Target: pyridoxamine 5'-phosphate oxidase, a bacterial enzyme (the chain shown may be one domain of it).

Target sequence: MSREFSLAEFGNASPELAEAGRRLLYQFGVGLAFLGTVRPDGGPRLHPICPLLSGEELLAFIHPSPKRDDLGRDGRYAMHSFPCPENEDAFYVSGHAVPVTDDARRRAAAAQFLSERGLTSAPEGFETERLYEFFVERCLWTVTSGHGDWDPRHNVWRAE

Starting binder sequence: GRRRDDDDDDDLKDYMYDMLDFFEALALQRLRDDPDISKKELVAELMDFFQIFSSFDFDEEDIEEMRKKLRKMVKEIKKSLSS

The predicted pose of the binder on its target:
Amino acid sequence: MSREFSLAEFGNASPELAEAGRRLLYQFGVGLAFLGTVRPDGGPRLHPICPLLSGEELLAFIHPSPKRDDLGRDGRYAMHSFPCPENEDAFYVSGHAVPVTDDARRRAAAAQFLSERGLTSAPEGFETERLYEFFVERCLWTVTSGHGDWDPRHNVWRAE
Amino acid sequence: GRRRDDDDDDDLKDYMYDMLDFFEALALQRLRDDPDISKKELVAELMDFFQIFSSFDFDEEDIEEMRKKLRKMVKEIKKSLSS
């Protein structure tokens, strides 16, 4: 079984890829990505999610939902950045998601969530959200010179 | 492909919920950048984003539901910022 890397370990192993991920996931000022999960029948499910890059952790608060039920059953995930307005650069990451049950880590993540959004209090229903940490097993960073670039550069990484 | 009705409804609710979370953050940023943007214009920009990046085949009712939610959200944000 391949080793799972925290975002911190991934960043140490591949600093350029981790930096690209921060830029592409946060290109709109807060985290936004498509999240892929595994349905009960083994098929894919794809929905937007707002990931949180908390220092050296890739996190997200996830409300009660089919995608959360998927992760509770099967932690495999993929994330892909949203399309860029200026070019066709892309960031893809996959691995396993694990719930975060430590209260101190949850409080720190919640504080960052509010701070990034300029909020002074949690949104309605936030207490029902479960915090997940997303470990990295595979990454792909695509670099382009703009839209219509037919010769993009691909940076592929796999955990050993 | 074909999906079960209950699962499809939950997926739609999930999608809208996650996009509303993001849109709240985006709206706050936009109002910091342009405090004079009208509610109507801001809602239109958010709806454009929603429709451009949606992977779901939303029908007219779903689109109008999202528009109503965005109008309410933008109204509440602008009211909060004016106090």

Every structure and every binding outcome below was computed with a model, not measured.

## Trial 1: Y17L/F49M/F53P/E24R

The parent, meaning the best design so far, was here the starting design. Two mutations fell on the binder's first helix. Y17 lay against the target's H63, while E24 had no lasting contact with the target. The other two fell on helix 2, where F49 sat among F28, L32 and F82 and F53 rested on F82 and P83.

Binding-wise, the Y17L/E24R/F49M/F53P variant was predicted to be impaired, so the parent stayed. The model could not place this variant reliably, so its new contacts cannot be read. One plausible contributor is P53, since proline fits poorly into a helix, but four mutations arrived together and none can be singled out.

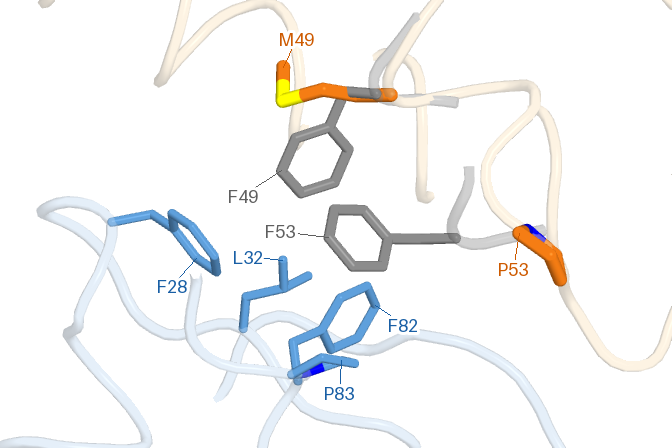
Close-up of F53P and F49M, with the variant laid onto the earlier design's pose: old side chains gray, new ones orange, and target residues F28, L32, F82 and P83 blue. Only one of the repeated predictions is pictured each time, with dashes for its possible hydrogen bonds; the text goes by what most predictions agree on, which may be fewer bonds.

## Trial 2: S55T

S55 sat in the loop between helices 2 and 3 and made no steady contact with the target. The mutation to threonine added one methyl group and kept the hydroxyl.

The S55T variant showed better binding in the prediction, and it became the new parent. T55 now rested against the target's F34, and Q29 on helix 1 gained a contact with G29. The likely reason is that the extra methyl gave the loop a small nonpolar surface to set against the phenylalanine.

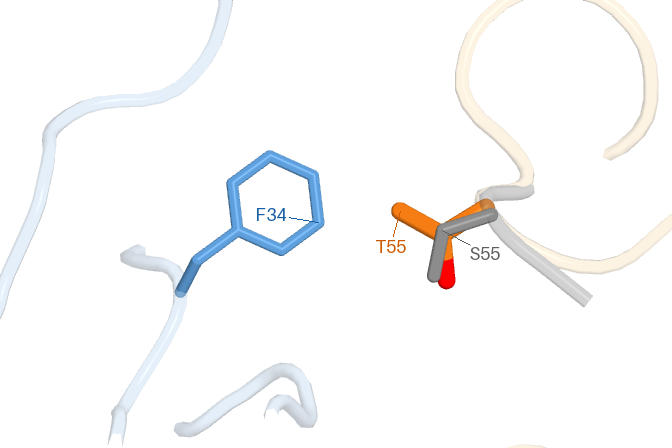
Close-up of S55T beside target residue F34.

## Trial 3: Y17H

Y17, on helix 1, packed against the target's H63 and hydrogen-bonded to E129. Histidine is smaller but still aromatic and polar.

Relative to the parent, Y17H was not predicted to alter the association with the target, and the parent was kept. H17 held its place against H63 but lost the hydrogen bond to E129. Nearby, D21 came close to E129, a pairing of like charges, and D14 lost its contact with S65. The even result may mean that an aromatic ring against H63 matters more here than the bond to E129.

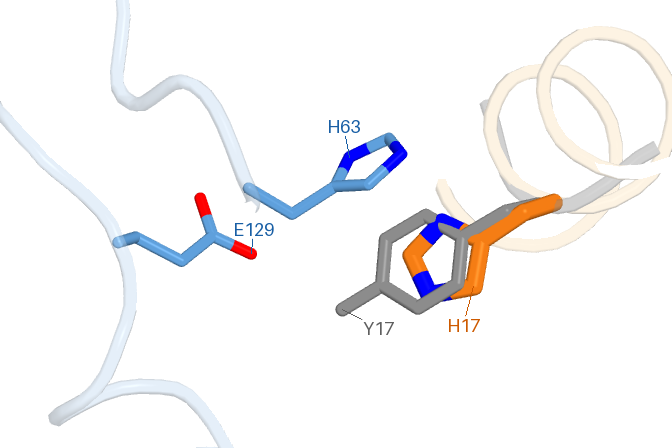
Close-up of Y17H with target residues H63 and E129.

## Trial 4: D18N/F49W

D18, on helix 1, did several jobs at once: it touched P48, hydrogen-bonded to H63 and formed a salt bridge with K67. Asparagine is nearly the same size but carries no charge. On helix 2, F49 sat among F28, L32 and F82, and tryptophan put a larger ring system there.

As for D18N/F49W on this binder, it was predicted to bind the target far more loosely, and the parent stayed in place. No trustworthy placement came out of the model, so there are no new contacts to describe. Neutral N18 could not have kept a salt bridge with K67, which may be part of the reason, but the two mutations were not tested apart.

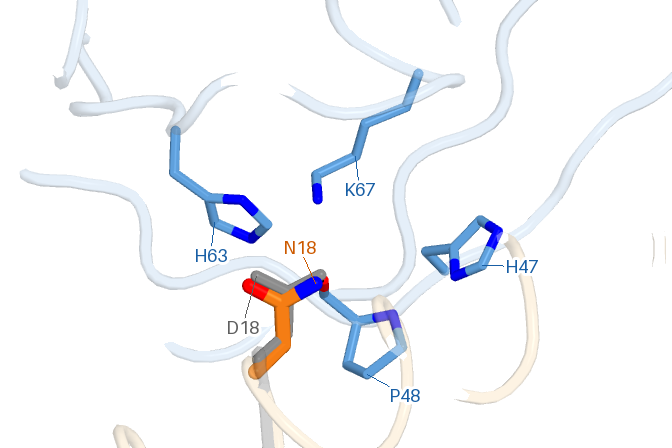
Close-up of D18N with target residues H47, P48, H63 and K67.

## Trial 5: F22A

F22, on helix 1, was buried against F28, V30, L32 and C50 of the target. Alanine cut the side chain back to a single methyl group.

With F22A, the binder's complex with the target was predicted to form less readily, and the mutation was dropped. A22 made only slight contact with L32 and C50. Some neighbors compensated: L26 moved onto F28, and D18 hydrogen-bonded to H47. Others lost ground, with D10 leaving P66, D11 no longer packing against H47 and Y17 losing its bond to E129. Because this was a single mutation, the loss can be assigned to it, probably because a methyl group is too small to fill the nonpolar space the ring had occupied.

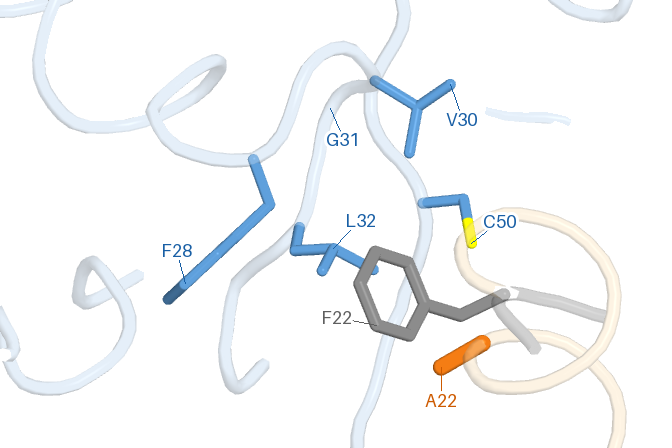
Close-up of F22A with target residues F28, V30, G31, L32 and C50.

## Trial 6: D10L/D21T/A25Y/T55W

Three of these mutations were on helix 1. D10 touched P66, D21 lightly met C50, F113 and R117, and A25 sat against V30 and R117. The fourth replaced T55, the loop residue resting on F34.

Against the parent, D10L/D21T/A25Y/T55W was predicted to leave the binder much poorer, and the parent was retained. L10 had no steady contact. T21 kept only a faint touch on F113 and R117, Y25 added G29 to its neighbors, and W55 still met F34. Elsewhere, D11 lost its salt bridge with R39, and Q29 lost both its contact with G29 and its hydrogen bond to the backbone of F28. The broken D11–R39 salt bridge may have contributed, though the contacts do not show which mutation was to blame.

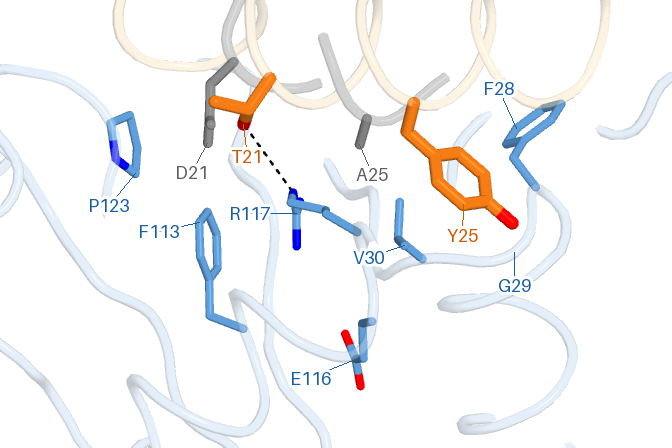
Close-up of A25Y and D21T with target residues F28, G29, V30, F113, E116, R117 and P123.

## Trial 7: D18E/S80R

D18 was again the helix 1 residue touching P48, bonded to H63 and bridged to K67. Glutamate keeps the negative charge on a side chain one carbon longer. S80, on helix 3 near the end of the binder, had no steady contact, and arginine gave it a long, positively charged side chain.

Binding-wise, the D18E/S80R variant was predicted to be improved, and it became the new parent. E18 gave up the hydrogen bond to H63 but kept P48 and the salt bridge with K67, and it now packed along K67 as well. R80 only grazed L119, and the backbone of D21 gained a hydrogen bond to R117. The longer acid may simply suit K67 better, but S80R came with it, so the credit stays shared.

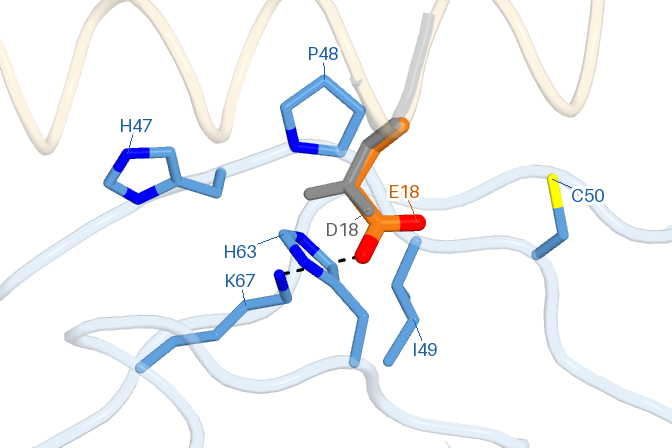
Close-up of D18E with target residues H47, P48, I49, C50, H63 and K67.

## Trial 8: D7E/L12V/F53N/I63F

D7, near the start of helix 1, made slight contact with R39. F53, on helix 2, packed against F82 and P83. L12 on helix 1 and I63 on helix 3 had no steady contact with the target.

The D7E/L12V/F53N/I63F variant showed better binding in the prediction and was carried forward as the parent. E7 formed salt bridges with both R39 and R45. N53 kept F82 but lost P83, and V12 and F63 still did not touch the target. A few contacts disappeared: the D21 backbone bond to R117, F22 against C50, and L28 against L119. The clearest gain was at position 7, where the longer acidic side chain probably reached the two arginines more easily, though the four mutations were never separated.

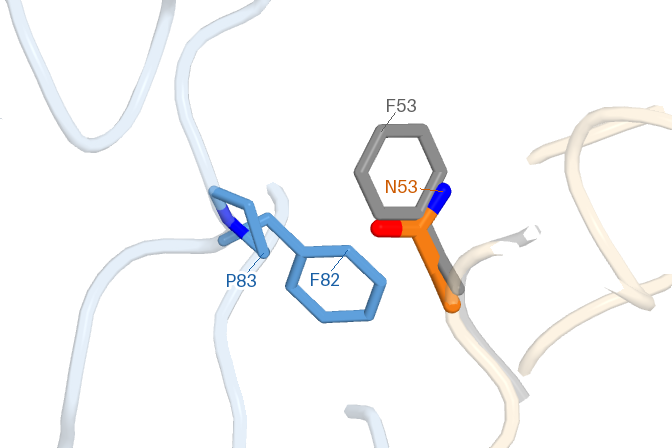
Close-up of F53N with target residues F82 and P83.

## Trial 9: Y17W/F22W

Both mutations put tryptophan on helix 1. Y17 packed against H63 and hydrogen-bonded to E129, while F22 sat among F28, V30 and L32.

Relative to the parent, Y17W/F22W was predicted to weaken the association with the target greatly, so the parent was unchanged. W17 stayed on H63 and hydrogen-bonded to it, but lost E129. W22 left F28 and V30 for L32, A33, F34, P48 and F82, and its side chain bonded to the backbone of I49. L26 gained F28, but D21 lost its salt bridge with R117, F49 lost L32 and T55 lost F34. The indole at position 22 was possibly too bulky for the space that suited phenylalanine, pushing its neighbors aside.

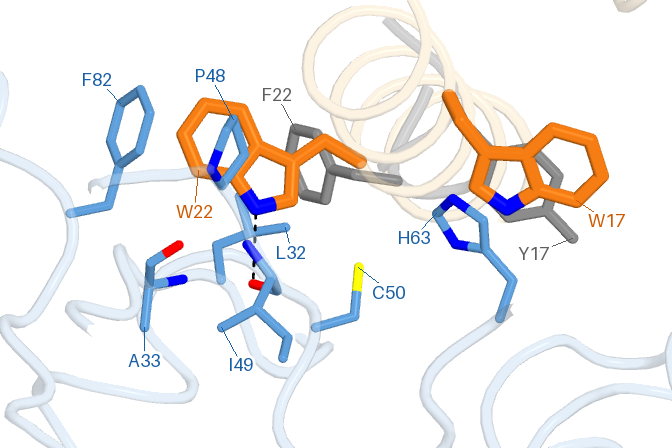
Close-up of F22W and Y17W with target residues L32, A33, P48, I49, C50, H63 and F82.

## Trial 10: R32I

R32 sat at the end of helix 1, where its side chain hydrogen-bonded to the backbone of the target's R117. Isoleucine is shorter and entirely nonpolar.

As for R32I on this binder, it was predicted to bind the target far more loosely, and the parent stood. The variant had no dependable modelled placement, so its contacts are unknown. Isoleucine's side chain cannot form a hydrogen bond, and that loss is the likeliest explanation.

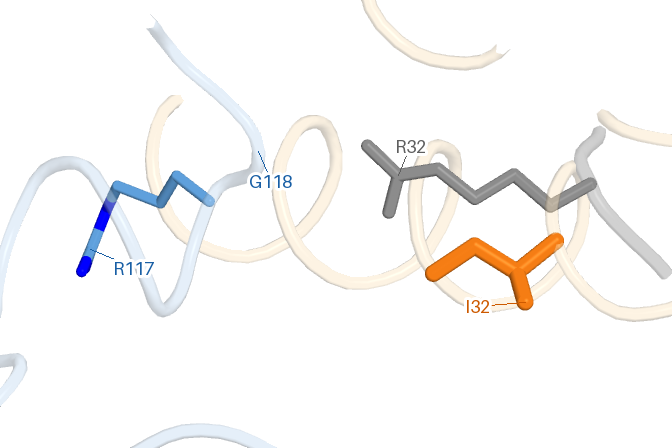
Close-up of R32I with target residues R117 and G118.

## Trial 11: Y15L/A25D/Q29M/T55L

Three mutations were on helix 1: Y15 packed against H47 and P48, A25 against V30 and R117, and Q29 lightly met F28 and G29. The fourth was in the loop, where T55 rested on F34 and L46.

With Y15L/A25D/Q29M/T55L, the binder's complex with the target was predicted to form far less readily, and none of the four was kept. The model again gave no pose worth reading. Leucine at position 15 removed an aromatic ring from beside H47 and P48, which may have hurt, but the trial cannot divide the blame.

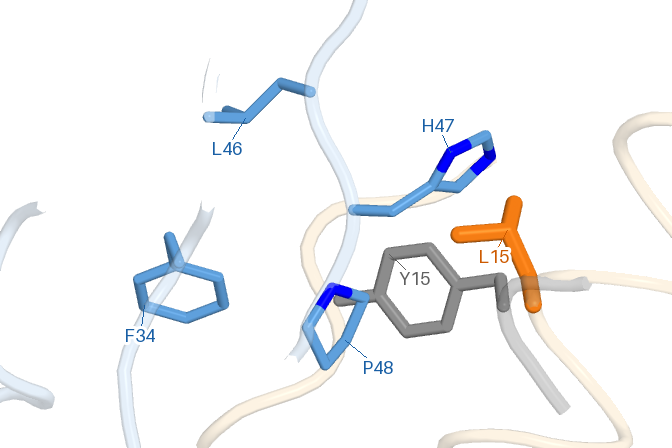
Close-up of Y15L with target residues F34, L46, H47 and P48.

## Trial 12: Y17F

Y17 still packed against H63 and hydrogen-bonded to E129. Phenylalanine keeps the ring and removes only the hydroxyl.

Against the parent, Y17F was predicted to leave the binder about the same, and the parent was kept. F17 stayed against H63, and the bond to E129 was gone. As with Y17H, this suggests that the hydrogen bond added little to the prediction.

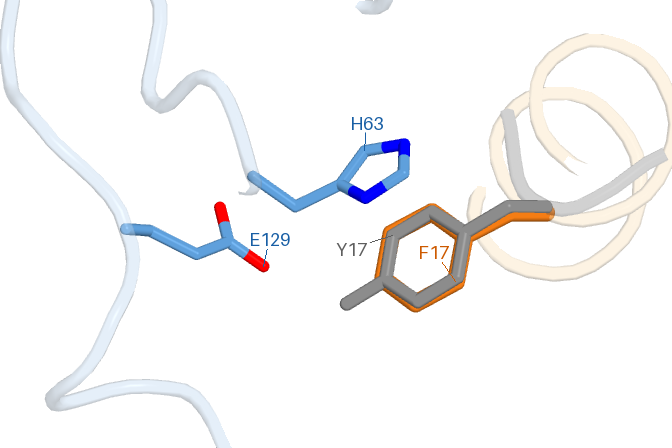
Close-up of Y17F with target residues H63 and E129.

## Trial 13: E18R

E18, on helix 1, packed against P48 and K67 and formed a salt bridge with K67. Arginine reversed its charge.

Binding-wise, the E18R variant was predicted to be impaired, and E18 stayed in the parent. R18 kept P48 and found a new salt bridge with E129, but the one with K67 was lost, and D14 no longer packed against K67. The likely reason is that a positive side chain is poorly suited to a place beside a lysine, and the new partner did not make up for it.

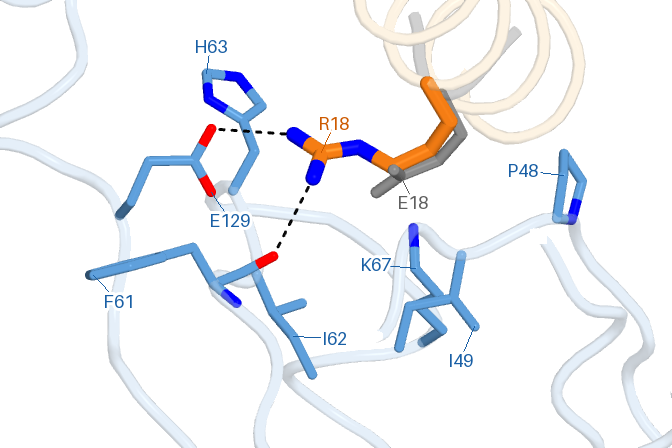
Close-up of E18R with target residues P48, I49, F61, I62, H63, K67 and E129.

## Trial 14: D10L/Y17H/F22A/F56V

On helix 1, D10 touched P66, Y17 met H63 and E129, and F22 sat among F28, V30 and L32. F56, in the loop, lightly touched L46 and H47.

The D10L/Y17H/F22A/F56V variant showed far poorer binding in the prediction, and the parent survived. L10 kept P66 and H17 kept H63, but A22 only skimmed L32 and C50, and V56 had no steady contact. L26 gained F28, while D21 lost its salt bridge with R117. F22A had already been unfavorable alone in an earlier parent, so the missing ring probably contributed here too.

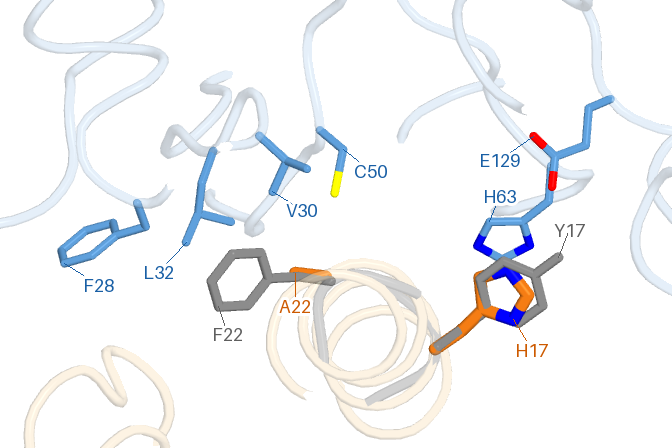
Close-up of F22A and Y17H with target residues F28, V30, L32, C50, H63 and E129.

## Trial 15: D10W

D10, on helix 1, rested against P66. Tryptophan exchanged a small acid for a large aromatic side chain.

Relative to the parent, D10W was not predicted to alter the association with the target, so D10 remained. W10 touched S65 as well as P66, but D14 stopped packing against K67. The gain and the loss may have roughly cancelled.

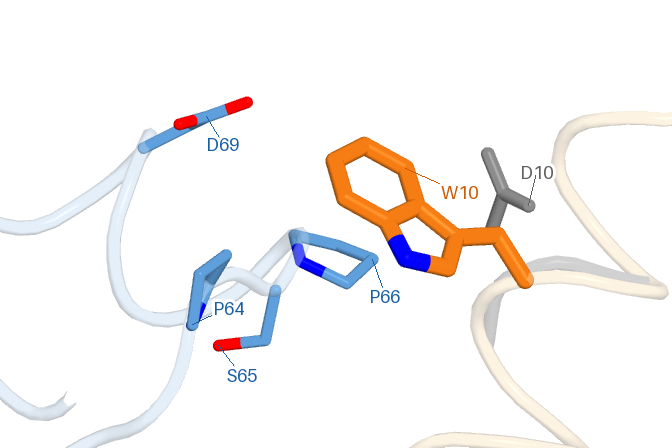
Close-up of D10W with target residues P64, S65, P66 and D69.

## The best design

The overall best was the parent set in trial 8. It differs from the start by D7E/L12V/D18E/F53N/S55T/I63F/S80R, and it was predicted to bind far better than the starting design.

Final binder sequence: GRRRDDEDDDDVKDYMYEMLDFFEALALQRLRDDPDISKKELVAELMDFFQINSTFDFDEEDFEEMRKKLRKMVKEIKKRLSS

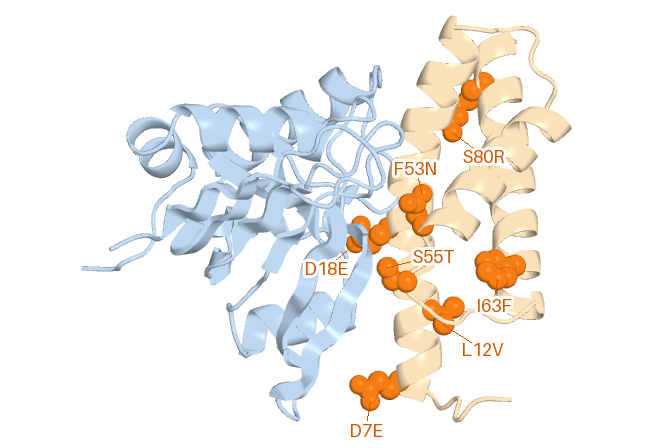
The whole final complex, with the target pale blue, the binder pale orange, and the side chains that differ from the start shown as orange spheres.

## What this target wants from a binder

The predictions favor a first helix with an acidic face. E7 and D11 pair with R39 and R45, while D14 and E18 pair with K67. Position 18 should stay negative: reversing its charge was unfavorable, and the neutral version failed in company with another mutation. D11 and D14 were never varied, so their value is inferred from contacts alone.

Beside that face, position 22 calls for a phenylalanine against F28, V30 and L32. Alanine was too little, and tryptophan did badly alongside Y17W. F49 serves the same nonpolar region, but its replacements were tried only in groups. Position 17 accepted tyrosine, phenylalanine or histidine about equally, so an aromatic ring against H63 seems sufficient. Y15 looks useful against H47 and P48, with less certainty.

R32 should keep a side chain able to hydrogen-bond to the backbone of R117. Position 55 suits threonine, while larger residues there appeared only in losing groups. Position 10 is tolerant, at least of tryptophan. The main things to avoid are a positive charge beside K67, a shrunken side chain at position 22 and a nonpolar one at position 32.